# Designing a minibinder against a Thiotrichaceae DNA-binding domain-containing protein

The target is a DNA-binding domain-containing protein from Thiotrichaceae, and the sequence used here may be a single domain of it.

Target sequence: MNATEHYQRTFAAHLRNPALNPPPAGVDPQRMGVYVRLLFNNVEDFLSGCFPVLRSILDNAQWRELVRQFYAEHACQSPYFREIPAEFVQWLTARQAEVRLMAQFPFLLELAHYEWVEVPLLLDDTQVDWAAVNSDGDLLDEPLVLNPVMLLQSYQYPVQTIAPDTLPSEPQPTHLLLLRNREGKVDFVVLNAVTAHLVQLLGETTTAREALLQLAQALQHPDPEQLLGFGMTILQQLHTQQVILGTSAHRQ

The binder is a 67-residue minibinder.

Starting design: DDDDDDDDEEIREFLSRFLGSQVGDYILFLMDNGISRSNIINILEQLLEYDPDDEEAKEILAEFRRR

Structure prediction before any mutation:
């Protein structure tokens, strides 16, 4: 490695974590401090855009404290800017015991995760072959086509309701099904625990009838035929919500 | 964006004229770390507020604004 490459690597290391990495020799400390400050402000502004609800519930000092802790610790690992929102959530997951604000806001990690989790779905380039989907099929007895861009996520807190004037004081188990709709937006569908279990089974079975009978067995339901009746209503709702796109169109 | 990879290579070639300068190395670092052109322009404007006589920053800012 030549002297130019060594200088540049030292310069970059200092920018990423000025507390742990000294600046290159011969640089003006005041000007180096400006570079560090401007980079930090850019990261702070970027994270504010990625986590707008989290930003809104913290005052300016709290937000800067959180971002500064992340920036100092993250700069030692992987600085790739486009991955910063995912890395913020990963950092918070790994370091939550060391984040002072978690005591005041025990939902903080789950809220951050919730605000980030739609991004992979927005970026997924999976295309639906609509010619293979029958929108008028028998949702109970024909093989279902499920939305290929969806994610079932469970939280201890009702993160979808959090706002500056609505801070949960207690855990409330929450099940969210995220999906990318036909308009290319991510919808969040709130499910109760039974419906969340049904959605998992729909992905594992050939027909919804099979999924509902497995659900009835798992619940030890005394009247499986009654559950099929309720299930049909739920299947119609899931179809309207684009969780179920329709049934498989087969050629004969 | 459009054909940003080609523009990025041209901007990096332009920045090679400023290797060894602090501002040149800083802007290259920002590009290498995926900071957007609009944010780099904003950062250059703030650098010029701090040091209005930084002729290298002025040249670099002018190049980014052309694109």
């Amino acid at each position: 490695m030549n002297a130019t490459e060594h200088y540049q690597r030292t310069f970059a290391a200092h920018l990423r974590n000025p507390a742990l990495n000294p600046p290159p020799a011969g640089v003006d400390p005041q000007r180096m401090g400006v570079y560090v400050r401007l980079l930090f402000n850019n990261v702070e502004d970027f994270l504010s855009g990625c986590f707008p609800v989290l930003r809104s519930i913290l005052d300016n000092a709290q937000w800067r404290e959180l971002v500064r802790q992340f920036y100092a610790e993250h700069a030692c690992q992987s600085p790739y800017f486009r991955e910063i929102p995912a890395e913020f959530v990963q950092w918070l997951t790994a370091r939550q015991a060391e984040v002072r604000l978690m005591a005041q806001f025990p939902f903080l990690l789950e809220l951050a995760h919730y605000e980030w989790v739609e991004v992979p779905l927005l970026l997924d380039d999976t295309q639906v072959d609509w010619a293979a989907v029958n929108s008028d099929g028998d949702l109970l007895d024909e093989p279902l086509v499920l939305n290929p861009v969806m994610l079932l996520q469970s939280y201890q807190y009702p993160v979808q309701t959090i706002a500056p004037d609505t801070l949960p004081s207690e855990p409330q188990p929450t099940h969210l099904l995220l999906l990318r709709n036909r308009e290319g937006k991510v919808d969040f569908v709130v499910l109760n625990a039974v419906t969340a279990h049904l959605v998992q089974l729909l992905g594992e079975t050939t027909t919804a009838r099979e999924a509902l009978l497995q659900l009835a067995q798992a619940l030890q339901h005394p009247d499986p035929e009654q559950l099929l009746g309720f299930g049909m209503t739920i299947l119609q709702q899931l179809h309207t919500q684009q969780v179920i796109l329709g049934t498989s169109a087969h050629r004969q | 964006d459009d054909d940003d990879d080609d523009d990025d290579e041209e901007i990096r070639e332009f920045l090679s004229r400023f290797l060894g300068s602090q501002v040149g190395d800083y802007i290259l670092f920002l590009m290498d770390n995926g900071i957007s052109r609009s944010n780099i322009i904003n950062i250059l404007e703030q650098l010029l507020e701090y040091d209005p006589d930084d002729e290298e920053a002025k040249e670099i800012l002018a190049e980014f604004r052309r694109r």

The site is mostly helical. On the target it includes a stretch carrying Phe11, Ala12, Leu15 and Arg16, another running from Gln30 to Asn42, and nearby Phe81. The binder meets it mainly with its second and third helices and adjoining loops.

All structures and binding effects described here are computed predictions, with no measurements behind them. Each mutant is made from the incumbent, the best design so far, and ranked against it.

## Isoleucine in place of Phe29, tyrosine in place of Ile35

The binder's Phe29, in helix 2, rests against the target's Ala12, Leu15, Arg16 and Leu39. Its loop residue Ile35 touches the target's Asn42 and Phe81. With isoleucine and tyrosine at these respective positions, the mutant ranks far lower and is dropped.

No reliable bound arrangement emerges. Lost aromatic coverage or crowding at the loop could be responsible, and this pair cannot separate the two.

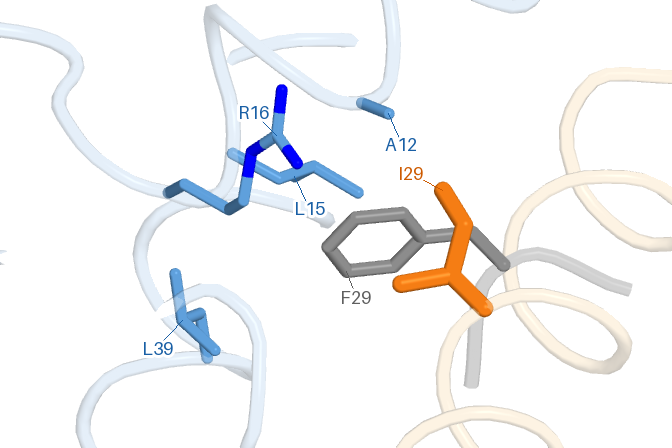
Isoleucine in place of Phe29 near the target's Ala12, Leu15, Arg16 and Leu39, with the old side chain gray, the new one orange and target residues blue. Throughout, dashed lines are the polar contacts of just the one model drawn; the text follows the consensus of the predictions, so the two can differ.

## Phenylalanine in place of Gln22, histidine in place of Leu30

Both positions are in the binder's helix 2, where Gln22 lies against the target's Val27 and Tyr35 and Leu30 grazes the target's Leu39. This mutant ranks far lower, and the starting design remains the incumbent.

The model cannot place the binder with confidence. The phenylalanine may be too bulky, or the polar histidine may disturb packing that leucine supports.

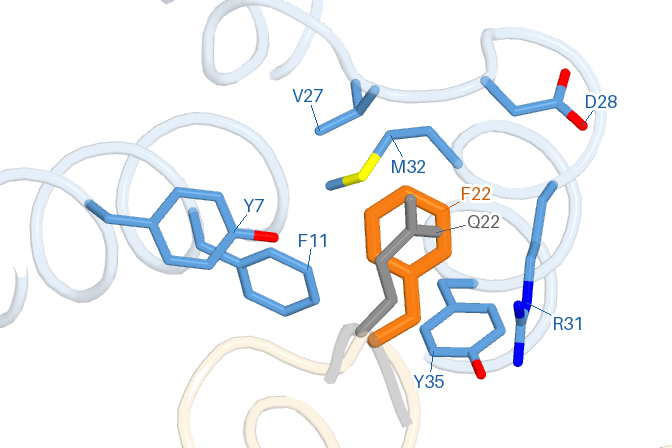
Phenylalanine in place of Gln22, near the target's Val27, Arg31 and Tyr35.

## Threonine in place of Phe29

Here the only mutation is at the binder's Phe29, whose ring spans the target's Ala12, Leu15, Arg16 and Leu39. The threonine mutant ranks lower and is set aside.

Threonine reaches only Ala12 and Leu15, although the binder's Leu30 now settles against the target's Leu39. A short, branched side chain probably covers too little of this broad patch, which would also fit the earlier result with isoleucine.

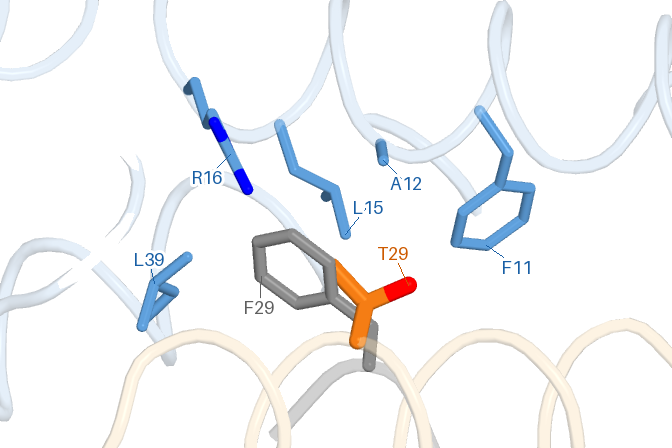
Threonine in place of Phe29, near the target's Ala12, Leu15, Arg16 and Leu39.

## Proline in place of Gln22

The binder's Gln22 sits at the beginning of helix 2, touching the target's Val27 and Tyr35. Proline here ranks higher, and the mutant becomes the incumbent.

Its partners are the same, so the contacts alone do not explain the gain. Proline often suits the first turn of a helix, and it may steady the backbone while offering a compact nonpolar surface.

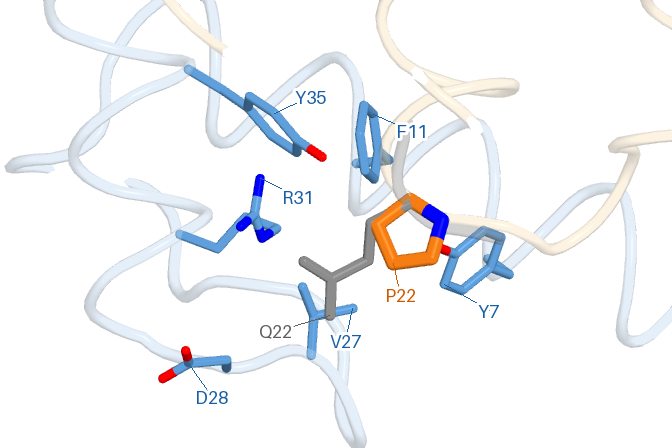
Proline in place of Gln22, near the target's Val27 and Tyr35.

## Isoleucine in place of Val23, glutamate in place of Tyr50

The binder's Val23, in helix 2, hydrogen-bonds through its backbone to the target's Tyr35. Tyr50, in helix 3, leans on the target's Val34. Changing both leaves the ranking about level, so the incumbent stays.

Isoleucine keeps the backbone bond and adds packing on Tyr35. Glutamate still touches Val34 and forms a salt bridge with the target's Arg37. These additions may be worth little, or a gain at one position may cancel a loss at the other.

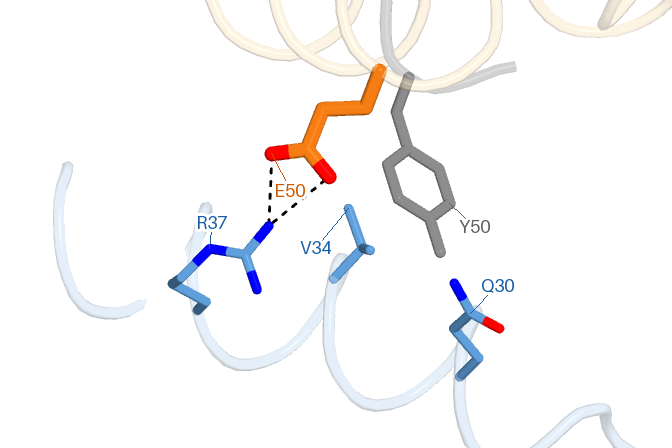
Glutamate in place of Tyr50, near the target's Gln30, Val34 and Arg37.

## Phenylalanine in place of Tyr26

In helix 2, the binder's Tyr26 nestles among the target's Phe11, Leu15, Tyr35 and Leu39, hydrogen-bonding to the backbone of the last two. Removing its hydroxyl gives a mutant that ranks about the same and is not adopted.

Phenylalanine loses the hydrogen bonds and the Leu39 contact but retains the other packing. The ring therefore seems to supply most of what this position contributes.

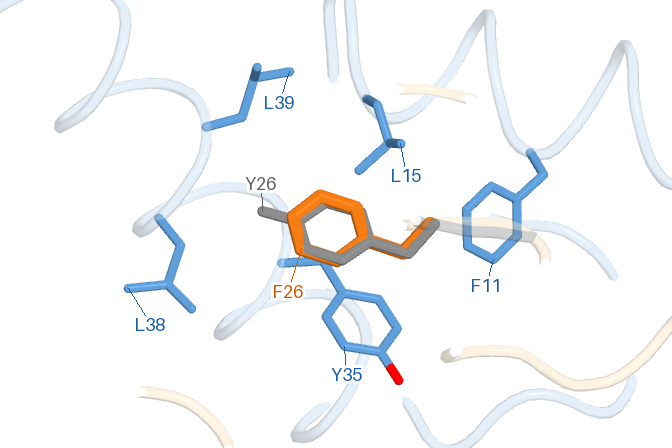
Phenylalanine in place of Tyr26, near the target's Phe11, Leu15, Tyr35 and Leu39.

## Glutamate in place of Pro22, phenylalanine in place of Tyr26

The binder's Pro22 touches the target's Val27 and Tyr35, while Tyr26 makes the packing and hydrogen bonds just described. The double mutant ranks lower, and both residues are retained.

Phenylalanine behaves as before. Glutamate keeps proline's partners and adds a salt bridge to the target's Arg31 and a hydrogen bond to the backbone of its Asp28. Since phenylalanine alone is neutral, glutamate is the likely cause. Its polar contacts apparently do not make up for proline's rigid, nonpolar ring.

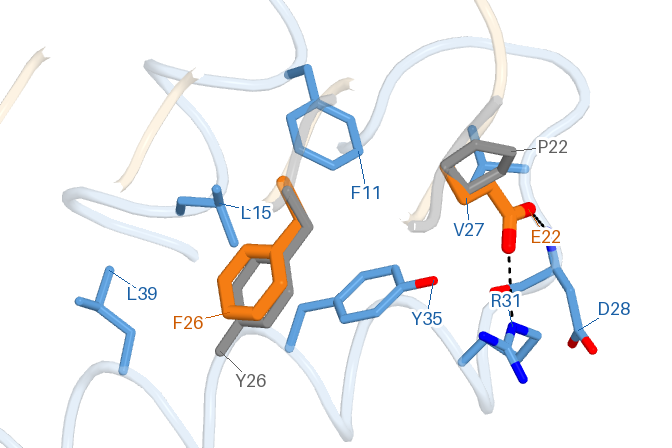
Glutamate in place of Pro22 and phenylalanine in place of Tyr26, near the target's Phe11, Val27, Asp28, Arg31 and Tyr35.

## Methionine in place of Asn33

Late in helix 2, the binder's Asn33 hydrogen-bonds to the target's Arg16 and makes a backbone-to-backbone bond with its Phe81. The methionine mutant ranks higher and takes over as incumbent.

The backbone bond survives, and the side chain trades Arg16 for packing on the target's Leu39 and Phe81. The binder's Asn39 and Ile43 also lose their packing on the target's Asn42. Covering two hydrophobic residues with a flexible nonpolar chain plausibly outweighs those losses.

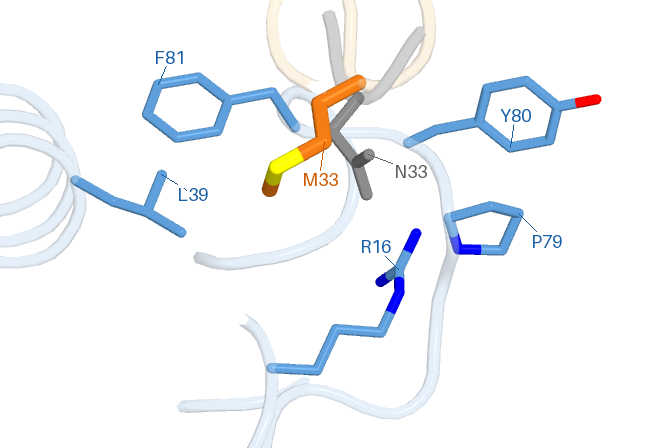
Methionine in place of Asn33, near the target's Arg16, Leu39 and Phe81.

## Lysine in place of Gly20, tyrosine in place of Leu47

The binder's loop residue Gly20 only brushes the target's Tyr7, whereas Leu47, in helix 3, lies on the target's Tyr35 and Leu38. Together the mutations rank lower, and neither is kept.

Lysine finds no lasting partner. Tyrosine holds on to Tyr35 and hydrogen-bonds to the target's Arg31 but loses Leu38, while the binder's Ile43 regains the target's Asn42. The cost could come from poorer hydrophobic fit or from losing glycine's flexibility in the loop.

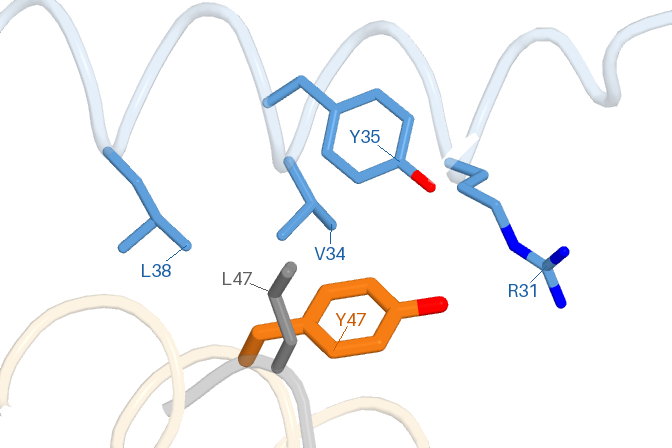
Tyrosine in place of Leu47, near the target's Arg31, Tyr35 and Leu38.

## Glutamate in place of Asp25

The binder's Asp25, in helix 2, contacts the target's Tyr7 and Phe11. Lengthening it to glutamate makes no real difference to the ranking, so aspartate stays.

Glutamate keeps both partners, and also touches and hydrogen-bonds to the target's Gln8. The binder's Ile43 again meets the target's Asn42. The new bond may add little because water competes for the same groups.

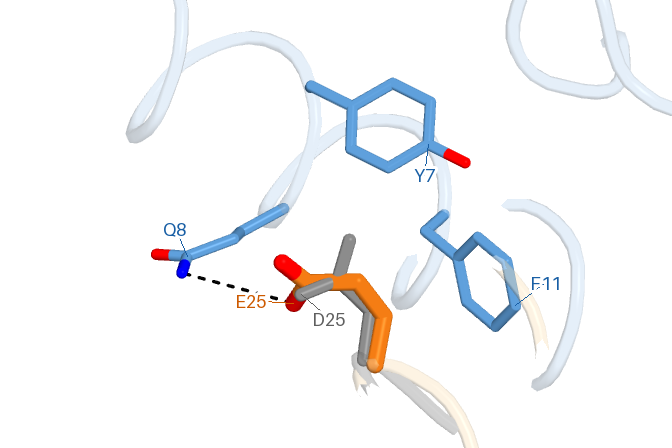
Glutamate in place of Asp25, near the target's Tyr7, Gln8 and Phe11.

## Glutamine in place of Ile35

In the incumbent, the binder's Ile35 rests on the target's Phe81 from the loop between helices 2 and 3. Glutamine ranks lower and is discarded.

It still touches Phe81 and gains a hydrogen bond to the target's Asn42. A compact hydrophobic side chain probably suits this spot better than a longer polar one, even one that finds a partner.

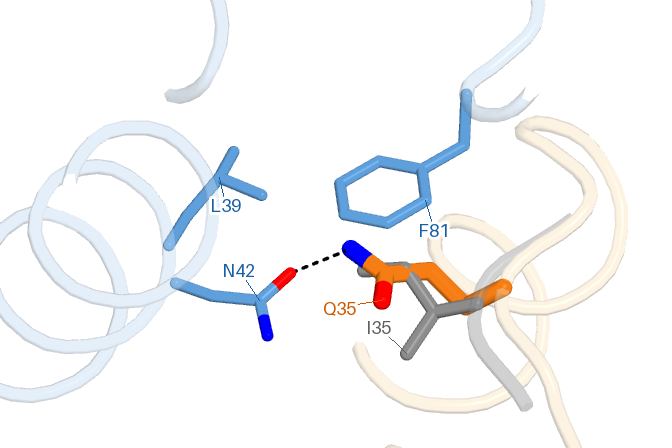
Glutamine in place of Ile35, near the target's Leu39, Asn42 and Phe81.

## Methionine in place of Leu19

The binder's Leu19, in a loop, makes only glancing contact with the target's Thr4 and Gln8. The mutant ranks level with the incumbent, which is retained.

Methionine skims the same residues, as might be expected of a conservative swap at the edge of the interface.

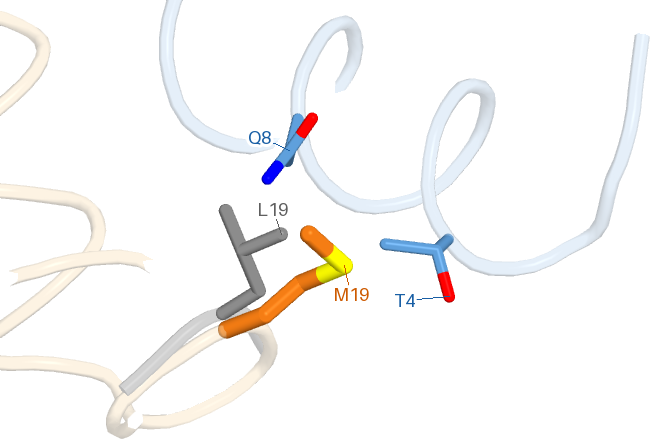
Methionine in place of Leu19, near the target's Thr4 and Gln8.

## Proline in place of Asp25, lysine in place of Gln46

The binder's Asp25 touches the target's Tyr7 and Phe11, and its Gln46, in helix 3, lies against the target's Leu38. The ranking is essentially unchanged, and the pair is not carried forward.

Proline adds the target's Gln8 to the existing contacts, lysine keeps Leu38, and the binder's Pro22 picks up the target's Phe11 and Arg31. Both positions appear tolerant, though opposing effects cannot be excluded.

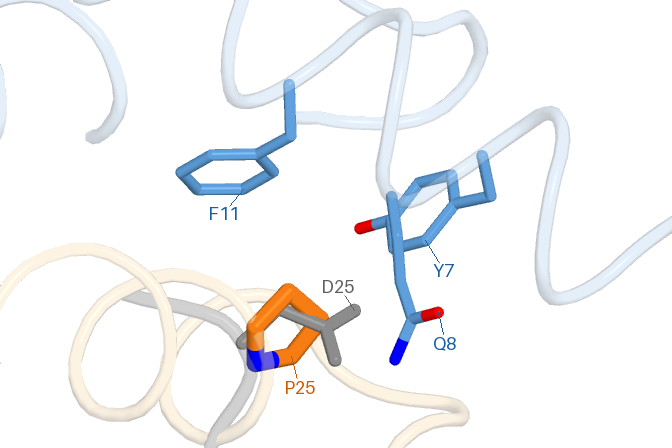
Proline in place of Asp25, near the target's Tyr7, Gln8 and Phe11.

## Glutamate in place of Gly34, arginine in place of Asn39

The binder's Gly34, in the loop after helix 2, hardly reaches the target's Phe81. Its Asn39, in helix 3, has only faint contact with the target's Asn42. This mutant ranks higher, and both mutations pass into the new incumbent.

Glutamate lies against the target's Tyr80 and forms a salt bridge with its Arg82. Arginine pairs with the target's Asp45, hydrogen-bonds to its Asn42 and leans on its Phe81. The binder's Ile43 also returns to Asn42. Two nearly idle positions now offer both packing and complementary charge, which probably explains the gain, though neither mutation is tested alone.

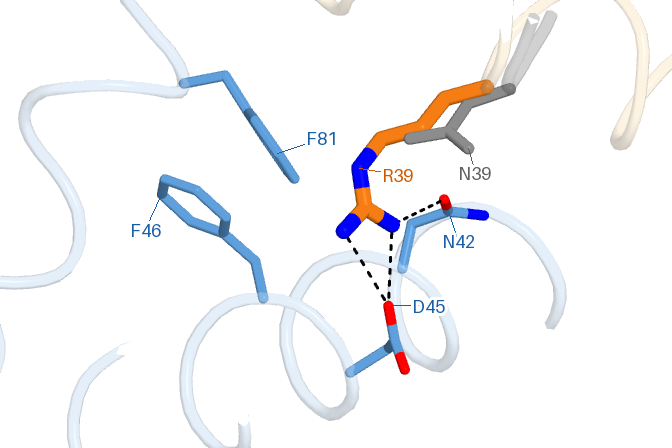
Arginine in place of Asn39, near the target's Asn42, Asp45 and Phe81.

## Valine in place of Gln46

The binder's Gln46 contacts the target's Leu38. With valine there, the design ranks about the same, and glutamine remains.

Valine preserves that contact. Elsewhere, the binder's Pro22 touches the target's Arg31 and its Tyr50 hydrogen-bonds to the target's Arg37. As the lysine mutant also suggests, quite different side chains seem able to cover this side of Leu38.

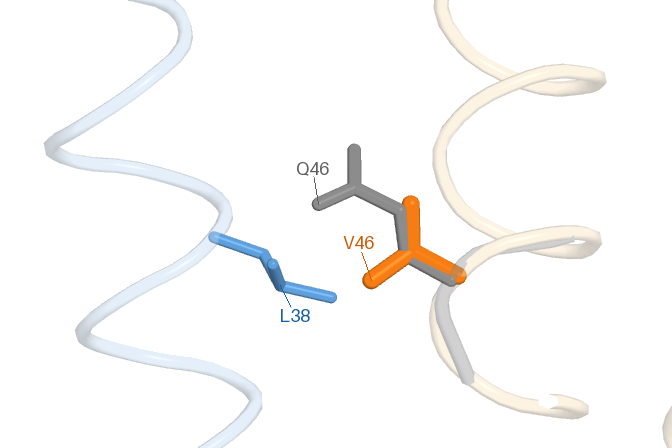
Valine in place of Gln46, beside the target's Leu38.

## Methionine in place of Leu19, tyrosine in place of Ile35

In the binder's loops, Leu19 grazes the target's Gln8 and Ile35 sits on the target's Phe81. The combination ranks far lower and is rejected.

Met19 touches the target's Thr4, and the binder's Pro22 meets the target's Arg31. The new tyrosine spreads across the target's Leu39, Asn42 and Phe81, while the binder's Met33 loses its packing on Leu39 and Phe81. Because Met19 alone is neutral in an earlier incumbent, tyrosine is the likely cause, apparently displacing a useful neighbor. Its bulk may also contribute to the first mutant's poor result.

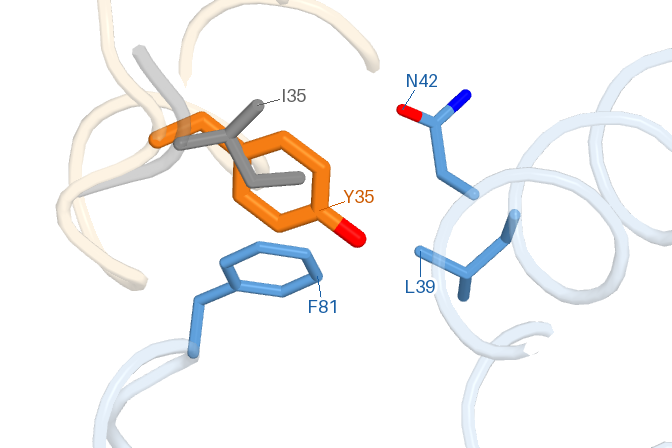
Tyrosine in place of Ile35, near the target's Leu39, Asn42 and Phe81.

## The resulting design

The best design has proline in place of Gln22, methionine in place of Asn33, glutamate in place of Gly34 and arginine in place of Asn39. It ranks far higher than the starting design, and its interface is predicted with confidence.

Final design: DDDDDDDDEEIREFLSRFLGSPVGDYILFLMDMEISRSRIINILEQLLEYDPDDEEAKEILAEFRRR

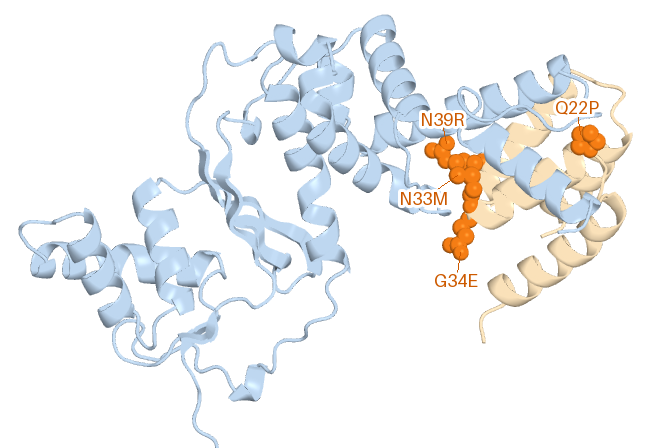
The final complex, with the target pale blue, the binder pale orange and side chains that differ from the start as orange spheres.

## What the target wants from a binder

The predictions favor a hydrophobic center supplied by the binder's helix 2. Tyrosine or phenylalanine at position 26 covers the target's Phe11, Leu15 and Tyr35, and phenylalanine at 29 spans the patch from the target's Ala12 to Leu39. Compact proline is preferred at 22. Around the target's Phe81, the favored pairing is methionine at 33 with isoleucine at 35. Leucine at 47 is worth keeping against the target's Tyr35 and Leu38, though it is only changed as part of a pair.

At the rim, the predictions favor glutamate at 34 together with arginine at 39, facing the target's Arg82 and Asp45. The binder's Asp51 and Asp54 form salt bridges with the target's Arg31 in both the starting and final designs, but their value is untested. Binder positions 19, 25 and 46 accept the substitutions tried with little change.

The predictions argue against a short side chain at 29, glutamate at 22, and polar glutamine or bulky tyrosine at 35. An extra hydrogen bond or salt bridge does not by itself improve predicted binding, and it tends to be a poor trade for a well-fitting nonpolar side chain.